The target is a nuclear transport factor 2 family protein.

Target sequence: MPDPAIEAIAAFHRWNDAFNSRDVETQIAHLHFPHLRLAENQFRVWETGDDFRAGEDNLTDRLNAEGWHHTDSLKVDVVQAGDDKVHLAIRQSRRRADGVEYKPFNTLWIFTKIDGRWGVQFRSSFLASSASRVRPQPLPEAPEASI

Starting minibinder, 68 residues: MKKVKQSELAKVLKEIAEHFGFNEKEMEVLEEVIEELRKKYPNGEFDYTELFNIIFGVKKRVKEEAKQ

This is the structural model for those sequences.
Amino acid sequence: MPDPAIEAIAAFHRWNDAFNSRDVETQIAHLHFPHLRLAENQFRVWETGDDFRAGEDNLTDRLNAEGWHHTDSLKVDVVQAGDDKVHLAIRQSRRRADGVEYKPFNTLWIFTKIDGRWGVQFRSSFLASSASRVRPQPLPEAPEASI
Amino acid sequence: MKKVKQSELAKVLKEIAEHFGFNEKEMEVLEEVIEELRKKYPNGEFDYTELFNIIFGVKKRVKEEAKQ
Repeated sequence: MPDPAIEAIAAFHRWNDAFNSRDVETQIAHLHFPHLRLAENQFRVWETGDDFRAGEDNLTDRLNAEGWHHTDSLKVDVVQAGDDKVHLAIRQSRRRADGVEYKPFNTLWIFTKIDGRWGVQFRSSFLASSASRVRPQPLPEAPEASI
Repeated sequence: MKKVKQSELAKVLKEIAEHFGFNEKEMEVLEEVIEELRKKYPNGEFDYTELFNIIFGVKKRVKEEAKQ
């Protein structure tokens, strides 16, 4: 009888705490795979926890390089909720160590309950590349090449 | 947009607290906050952002008191 919205929002906050402490294993424990992220209109897919883990040291370096200290959630809205799927709209905020906001952004998160566990299946983010003079050239070629 | 009425407030806040491992002191403070909210907002309705912020506020308050 747990409320799916409460389950998903609690899982989001546990994931976000893990993100802020750079605790990759706790992040993985709150994801479902395949995990999809849409940002800058590019899809990225992690098929496994190992795929997710492989990129996280590099992300930490990039976050530190931009002066990141932590990400706050300023508002969490339940868009739709069912017994095994919840859509959250979240206003997030990247902060400096002194608490100053430097990068506000909106996201949409889709949580699914699979085998009794709530985890993030999909994220859509309005977060843009902060340092690029040109369009970033990350790994987006790999998913399109596997047609 | 789902809102939680005063009649369900204590139940929902305690459900959220279970997700964050509230100890006995944190539960004591939460009960005080629930009673304060009942008195201050007898017809209040709360969205999930507010409810989670209440929970995090309790944890922060207990953590700060433990520093003294």

All structures and binding outcomes here are computed predictions, not measurements.

## Mutant 1: M1R/F20R

In the starting binder, our first reference, Met1 rests against target Asp77, and Phe20 in helix 1 against target Ala10 and His13. What happens when both become arginine?

Result: Predicted affinity decreases sharply, and no reliable binding pose emerges. Charged side chains may be poor substitutes for these nonpolar ones, though either change could be responsible.

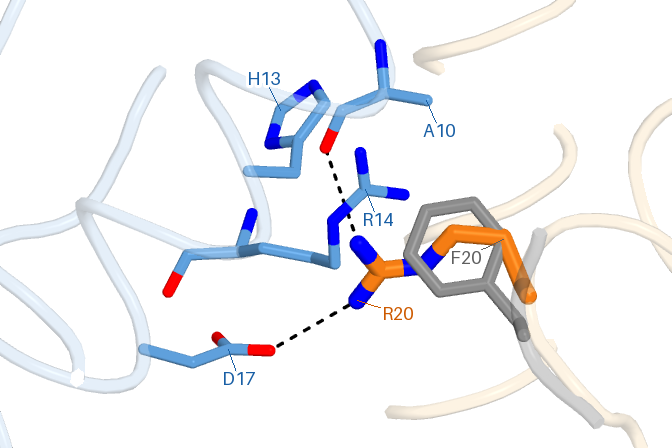
F20R near target Ala10, His13 and Arg14, with the old side chain gray, the new one orange and target residues blue. The close-ups each come from a single predicted structure, whose polar contacts are dashed; the discussion ignores those that don't recur across predictions.

## Mutant 2: K2I/F20Y

Binder Lys2, in the N-terminal loop, forms a salt bridge with target Asp3, while Phe20 meets target Ala10 and His13. How do isoleucine and tyrosine compare?

Result: The mutant outperforms the start in silico and becomes the reference. Ile2 lies against target Val78 and Gln80 and makes a backbone-to-backbone hydrogen bond with Val78. Tyr20 only grazes Ala10 and His13, and binder His19 loses its hydrogen bond to target Arg14. Isoleucine favors an extended backbone, which may suit pairing with this target strand, but neither change is tested alone.

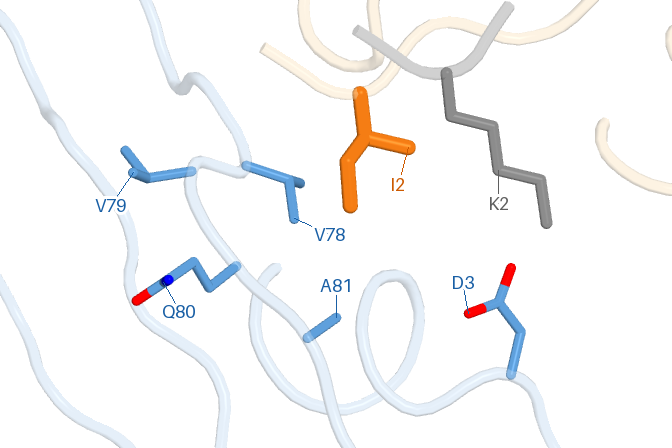
K2I with target Asp3, Val78 and Gln80.

## Mutant 3: H19K/D47V/F56T

Binder His19 hydrogen-bonds to target Glu7 and touches Ala10. The binder's loop residue Asp47 pairs with target Lys75 near Asp77, and its Phe56, in helix 3, contacts target His13. What follows from replacing all three?

Result: These changes are expected to hurt greatly, leaving the binder's placement uncertain. Lost ring packing at positions 19 and 56 is one possible cause.

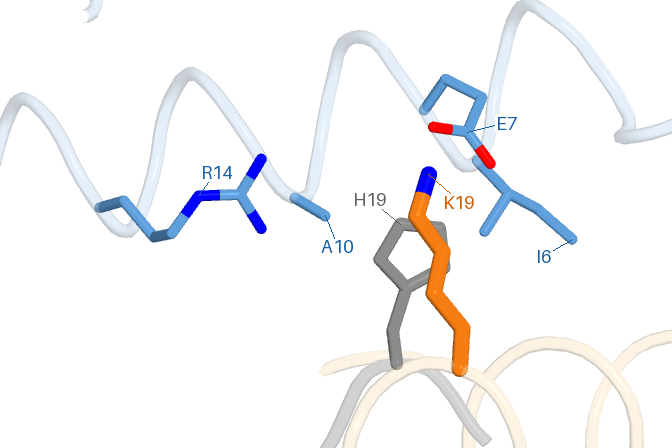
H19K laid onto the reference pose, near target Glu7, Ala10 and Arg14.

## Mutant 4: V12A/I16L/Y20F

Along binder helix 1, Val12 and Ile16 both contact target Ile6, and Tyr20 brushes target Ala10 and His13. How much do three conservative changes matter?

Result: The mutant underperforms badly in silico, with no dependable pose. Since the starting binder docks with Phe20, suspicion falls on the other two changes, which may loosen the fit around target Ile6.

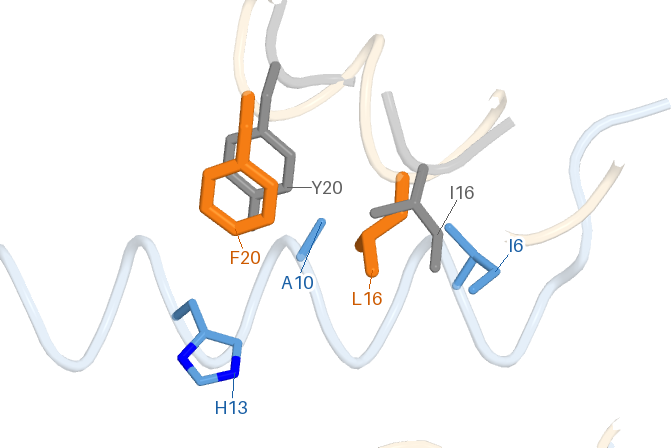
Y20F and I16L beside target Ile6, Ala10 and His13.

## Mutant 5: H19E/Y20L

Binder His19 hydrogen-bonds to target Glu7, and its neighbor Tyr20 lightly touches target Ala10 and His13. What do an acid and a leucine do here?

Result: Predicted affinity decreases steeply. Glu19 gains a salt bridge with target Arg14 but sits beside the like-charged Glu7, without the hydrogen bond. Leu20 contacts target Ala10. Farther away, binder Met1 lets go of target Asp77, and Ile2 of target Val78. Repulsion and the loosened N-terminus plausibly outweigh the new salt bridge.

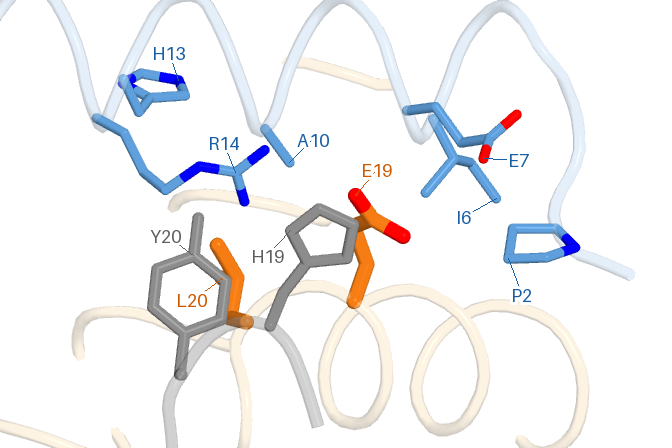
H19E and Y20L with target Glu7, Ala10, His13 and Arg14.

## Mutant 6: D47L/Y48R/F52I

Binder Asp47 pairs with target Lys75. In helix 3, Tyr48 hydrogen-bonds to target Asp3 and nestles among Ala5, Ile6, Ile9 and Val78, while Phe52 covers target Ile6, Ile9, Ala10 and His13. How does this surface receive leucine, arginine and isoleucine?

Result: The mutant falls far below the reference in silico and cannot be placed reliably. Removing both rings and bringing a charge to a largely nonpolar patch probably spoils the packing.

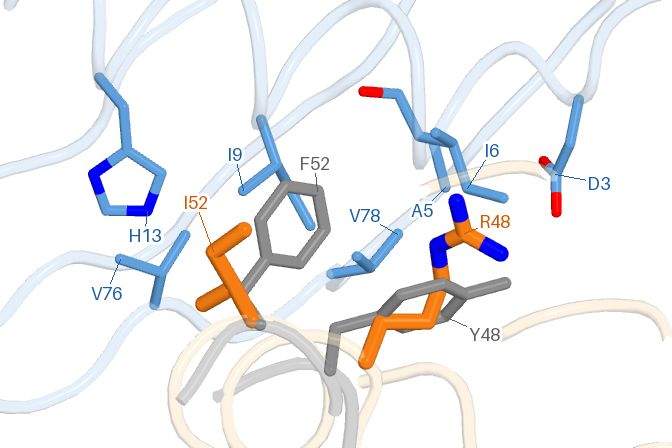
Y48R and F52I laid onto the reference pose, with target Asp3, Ile6, Ile9 and Val78.

## Mutant 7: V12E/I16T/Y20L

Binder Val12 and Ile16 lean on target Ile6, and Tyr20 skims target Ala10 and His13. What if the first two turn polar and the third becomes leucine?

Result: A large decrease in predicted affinity follows, with no convincing pose. As in mutant 4, the likely cost is disturbed nonpolar packing around Ile6, whose side chain offers polar groups no hydrogen bond.

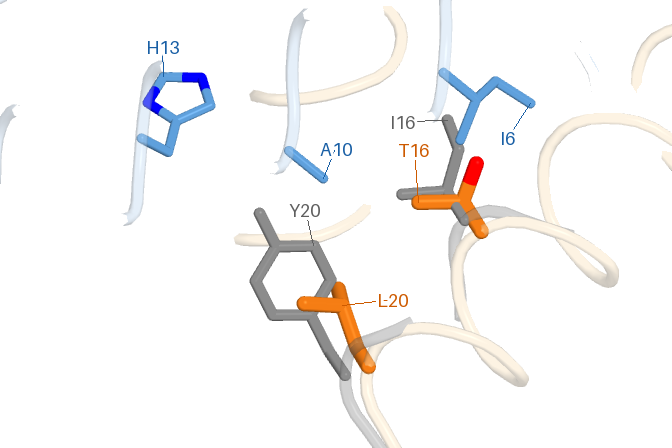
Y20L and I16T laid onto the reference pose, near target Ile6, Ala10 and His13.

## Mutant 8: M1Y/F52Y/F56S

Binder Met1 touches target Asp77, Phe52 spans the target helix from Ile6 to His13, and Phe56 meets that same histidine. Where do two tyrosines and a serine leave the design?

Result: The combination is expected to hurt substantially. Tyr1 reaches target Asp77 and Val79, and binder His19 picks up target Ile6, but Tyr52 keeps only target Ile9 and Ser56 makes no lasting contact. Thinner packing by helix 3 seems to cost more than the new contacts return.

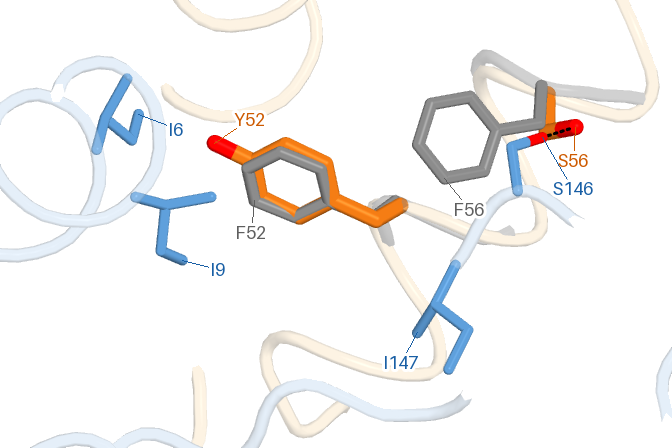
F52Y and F56S near target Ile6 and Ile9, with the reference binder laid onto the new pose.

## Mutant 9: E15R/H19R/Y20N

Binder Glu15, in helix 1, hydrogen-bonds to the backbone of target Asp3, touches Ile6 and lies near the like-charged Glu7. Binder His19 bonds to that glutamate, and Tyr20 grazes target Ala10 and His13. How do two arginines and an asparagine fare?

Result: The mutant strongly underperforms in silico, yielding no trustworthy pose. Opposite charges near Glu7 may be unable to replace specific hydrogen bonds and a close fit.

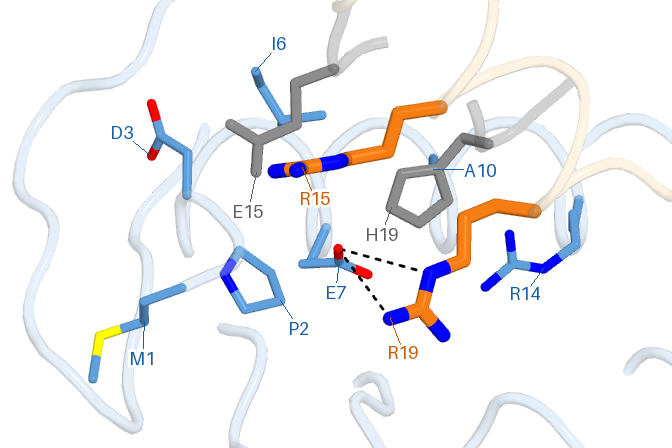
H19R and E15R with target Asp3, Ile6, Glu7 and Ala10.

## Mutant 10: I16M/Y48F/F52T

Binder Ile16, Tyr48 and Phe52 all converge on target Ile6. Both rings also reach target Ile9, and Tyr48 bonds to target Asp3. What comes of methionine, phenylalanine and threonine in their places?

Result: Predicted affinity decreases greatly, and the docking is unresolved. Phe48 lacks the tyrosine hydroxyl, Thr52 is much smaller than phenylalanine, and Met16 is more flexible than isoleucine. Any of these could contribute.

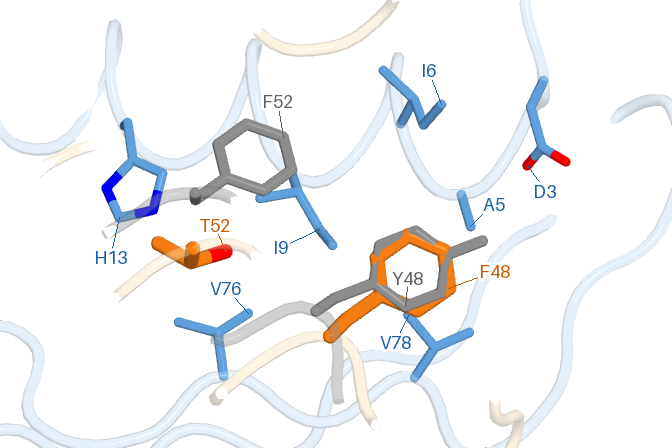
Y48F and F52T among target Asp3, Ile6, Ile9 and His13.

## Mutant 11: E15W/T49D/F52I

Binder Glu15 and Thr49, the latter in helix 3, hydrogen-bond to the target backbone at Asp3 and Val76 respectively, while Phe52 lies on the target helix. What is the effect of changing them together?

Result: The set is expected to hurt severely, and no clear pose forms. Tryptophan's bulk, an acid near target Asp77 and the missing ring at position 52 are all candidate causes.

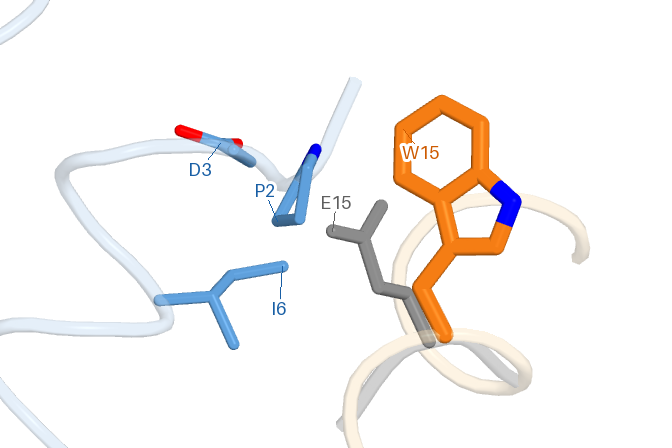
E15W laid onto the reference pose, beside target Pro2, Asp3 and Ile6.

## Mutant 12: I2Y/I16W/Y48R

Binder Ile2 pairs with target Val78, Ile16 contacts target Ile6, and Tyr48 touches both of these target residues. What happens with two larger aromatics and an arginine?

Result: This mutant underperforms by a wide margin in silico and finds no credible pose. Arg48 again brings charge to a nonpolar patch, and the new rings may crowd their neighbors, but the effects cannot be separated.

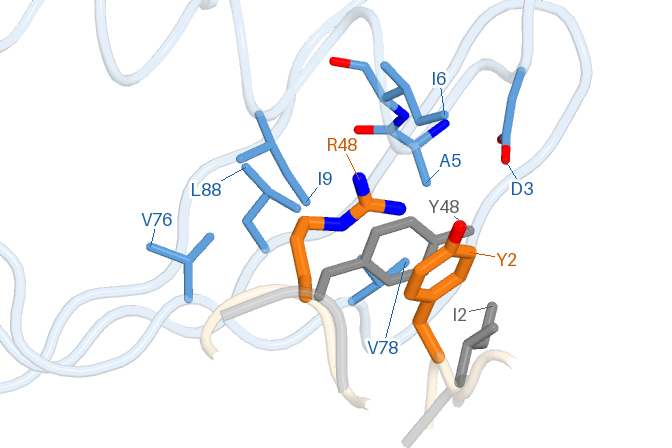
Y48R and I2Y laid onto the reference pose, with target Asp3, Ile6, Ile9 and Val78.

## Mutant 13: F52L/F56D

Binder Phe52 and Phe56 share target His13, with Phe52 also covering target Ile6, Ile9 and Ala10. How do leucine and aspartate serve here?

Result: Predicted affinity decreases markedly. The binder adopts a different pose, in which neither new residue holds a steady contact. With only these positions changed, the result suggests that one or both rings seat helix 3 on the target.

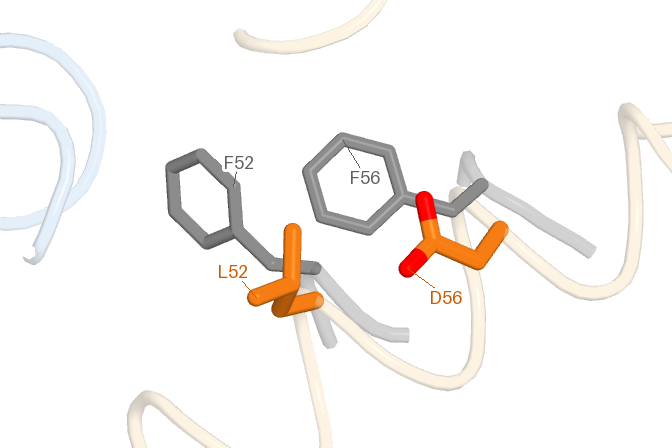
F52L and F56D, with the reference binder laid onto the new pose.

## Mutant 14: K11E/E36K/D47T

Binder Lys11 in helix 1 and Glu36 in helix 2 have no consistent target contact. Binder Asp47 forms a salt bridge with target Lys75 but also sits near Asp77. What do two charge reversals and a neutral threonine bring?

Result: Predicted affinity increases, making this the new reference. Thr47 only brushes target Asp77, and binder Thr49 gains a hydrogen bond to that aspartate. Relief of repulsion may more than repay the lost salt bridge. Glu11 and Lys36 stay off the interface, though they could contribute indirectly.

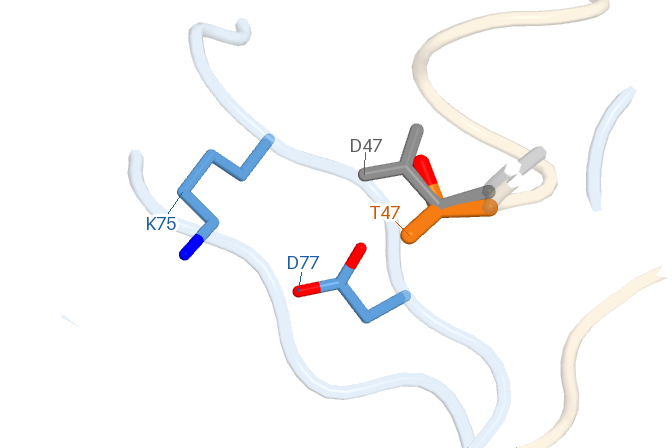
D47T beside target Lys75 and Asp77.

## Mutant 15: E15R/T49D

Binder Glu15 bonds to the backbone of target Asp3, touching Ile6 close to Glu7. Binder Thr49 now bonds to both target Asp77 and the Val76 backbone. What if one turns positive and the other negative?

Result: The pair is expected to hurt considerably. Arg15 loses the Asp3 bond and scarcely reaches target Met1 and Ile6. Asp49 keeps the backbone bond and contacts target Lys75 and Val76, but no longer bonds to Asp77. The lost hydrogen bonds and weaker Ile6 packing may together explain the drop.

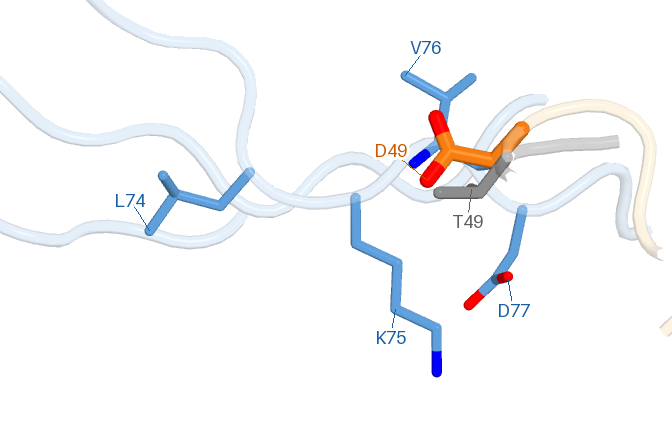
T49D with target Lys75, Val76 and Asp77.

## Mutant 16: G21D/G57A/K67E

Binder Gly21 lies in a loop, and Gly57 and Lys67 in helix 3. None holds a steady contact with the target. How does the design respond to changes here?

Result: The mutant outperforms the reference in silico and replaces it. The new residues also lack steady target contacts, so contacts do not explain the gain. Alanine might stabilize helix 3, or the added negative charge might matter.

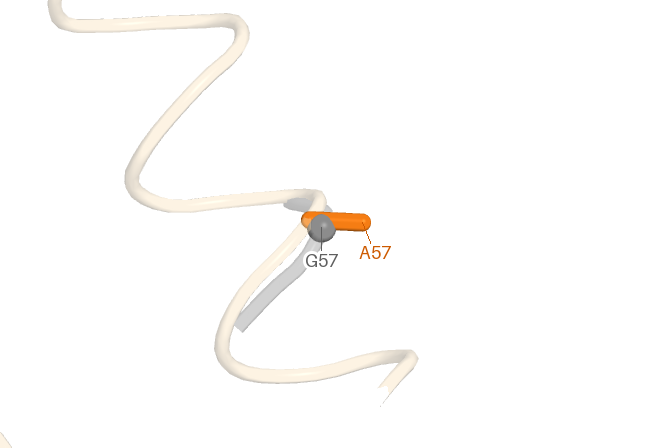
G57A in helix 3 of the binder.

## What the target wants

Mutant 16 is the best design overall and far outperforms the start in silico, with a confidently predicted interface. It carries K2I/K11E/F20Y/G21D/E36K/D47T/G57A/K67E.

Final sequence: MIKVKQSELAEVLKEIAEHYDFNEKEMEVLEEVIEKLRKKYPNGEFTYTELFNIIFAVKKRVKEEAEQ

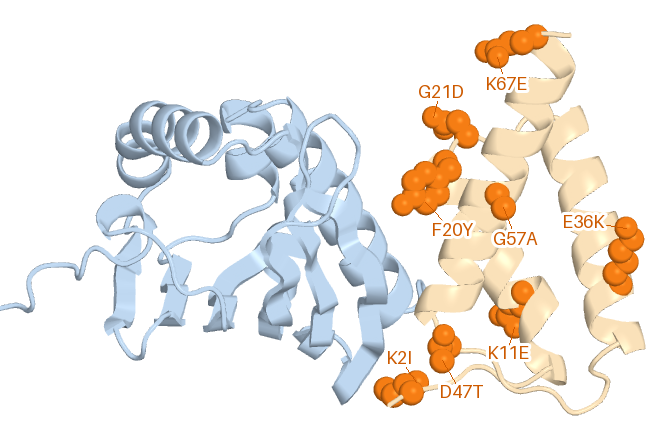
The final complex, with the target pale blue, the binder pale orange and side chains that differ from the start as orange spheres.

The predictions favor close nonpolar packing on the target helix at Ile6, Ile9, Ala10 and His13. The binder supplies this through the branched aliphatic Val12 and Ile16 and the aromatic Tyr48, Phe52 and Phe56. Around that core, they favor hydrogen bonds from binder Glu15 and Tyr48 to target Asp3, and from binder His19 to target Glu7. Along the target strand, the favored arrangement has binder Ile2 paired with Val78, Thr49 bonded to the backbone of target Val76, and a neutral Thr47 beside target Asp77. Every reference keeps an aromatic residue at binder position 20.

Because the changes come in groups, each preference is an inference. Taken together, the predictions disfavor shrinking the helix 3 rings, putting charge into the nonpolar patch, reshaping the side chains around target Ile6, and trading the hydrogen bonds of binder positions 15 and 19 for simple charge attraction.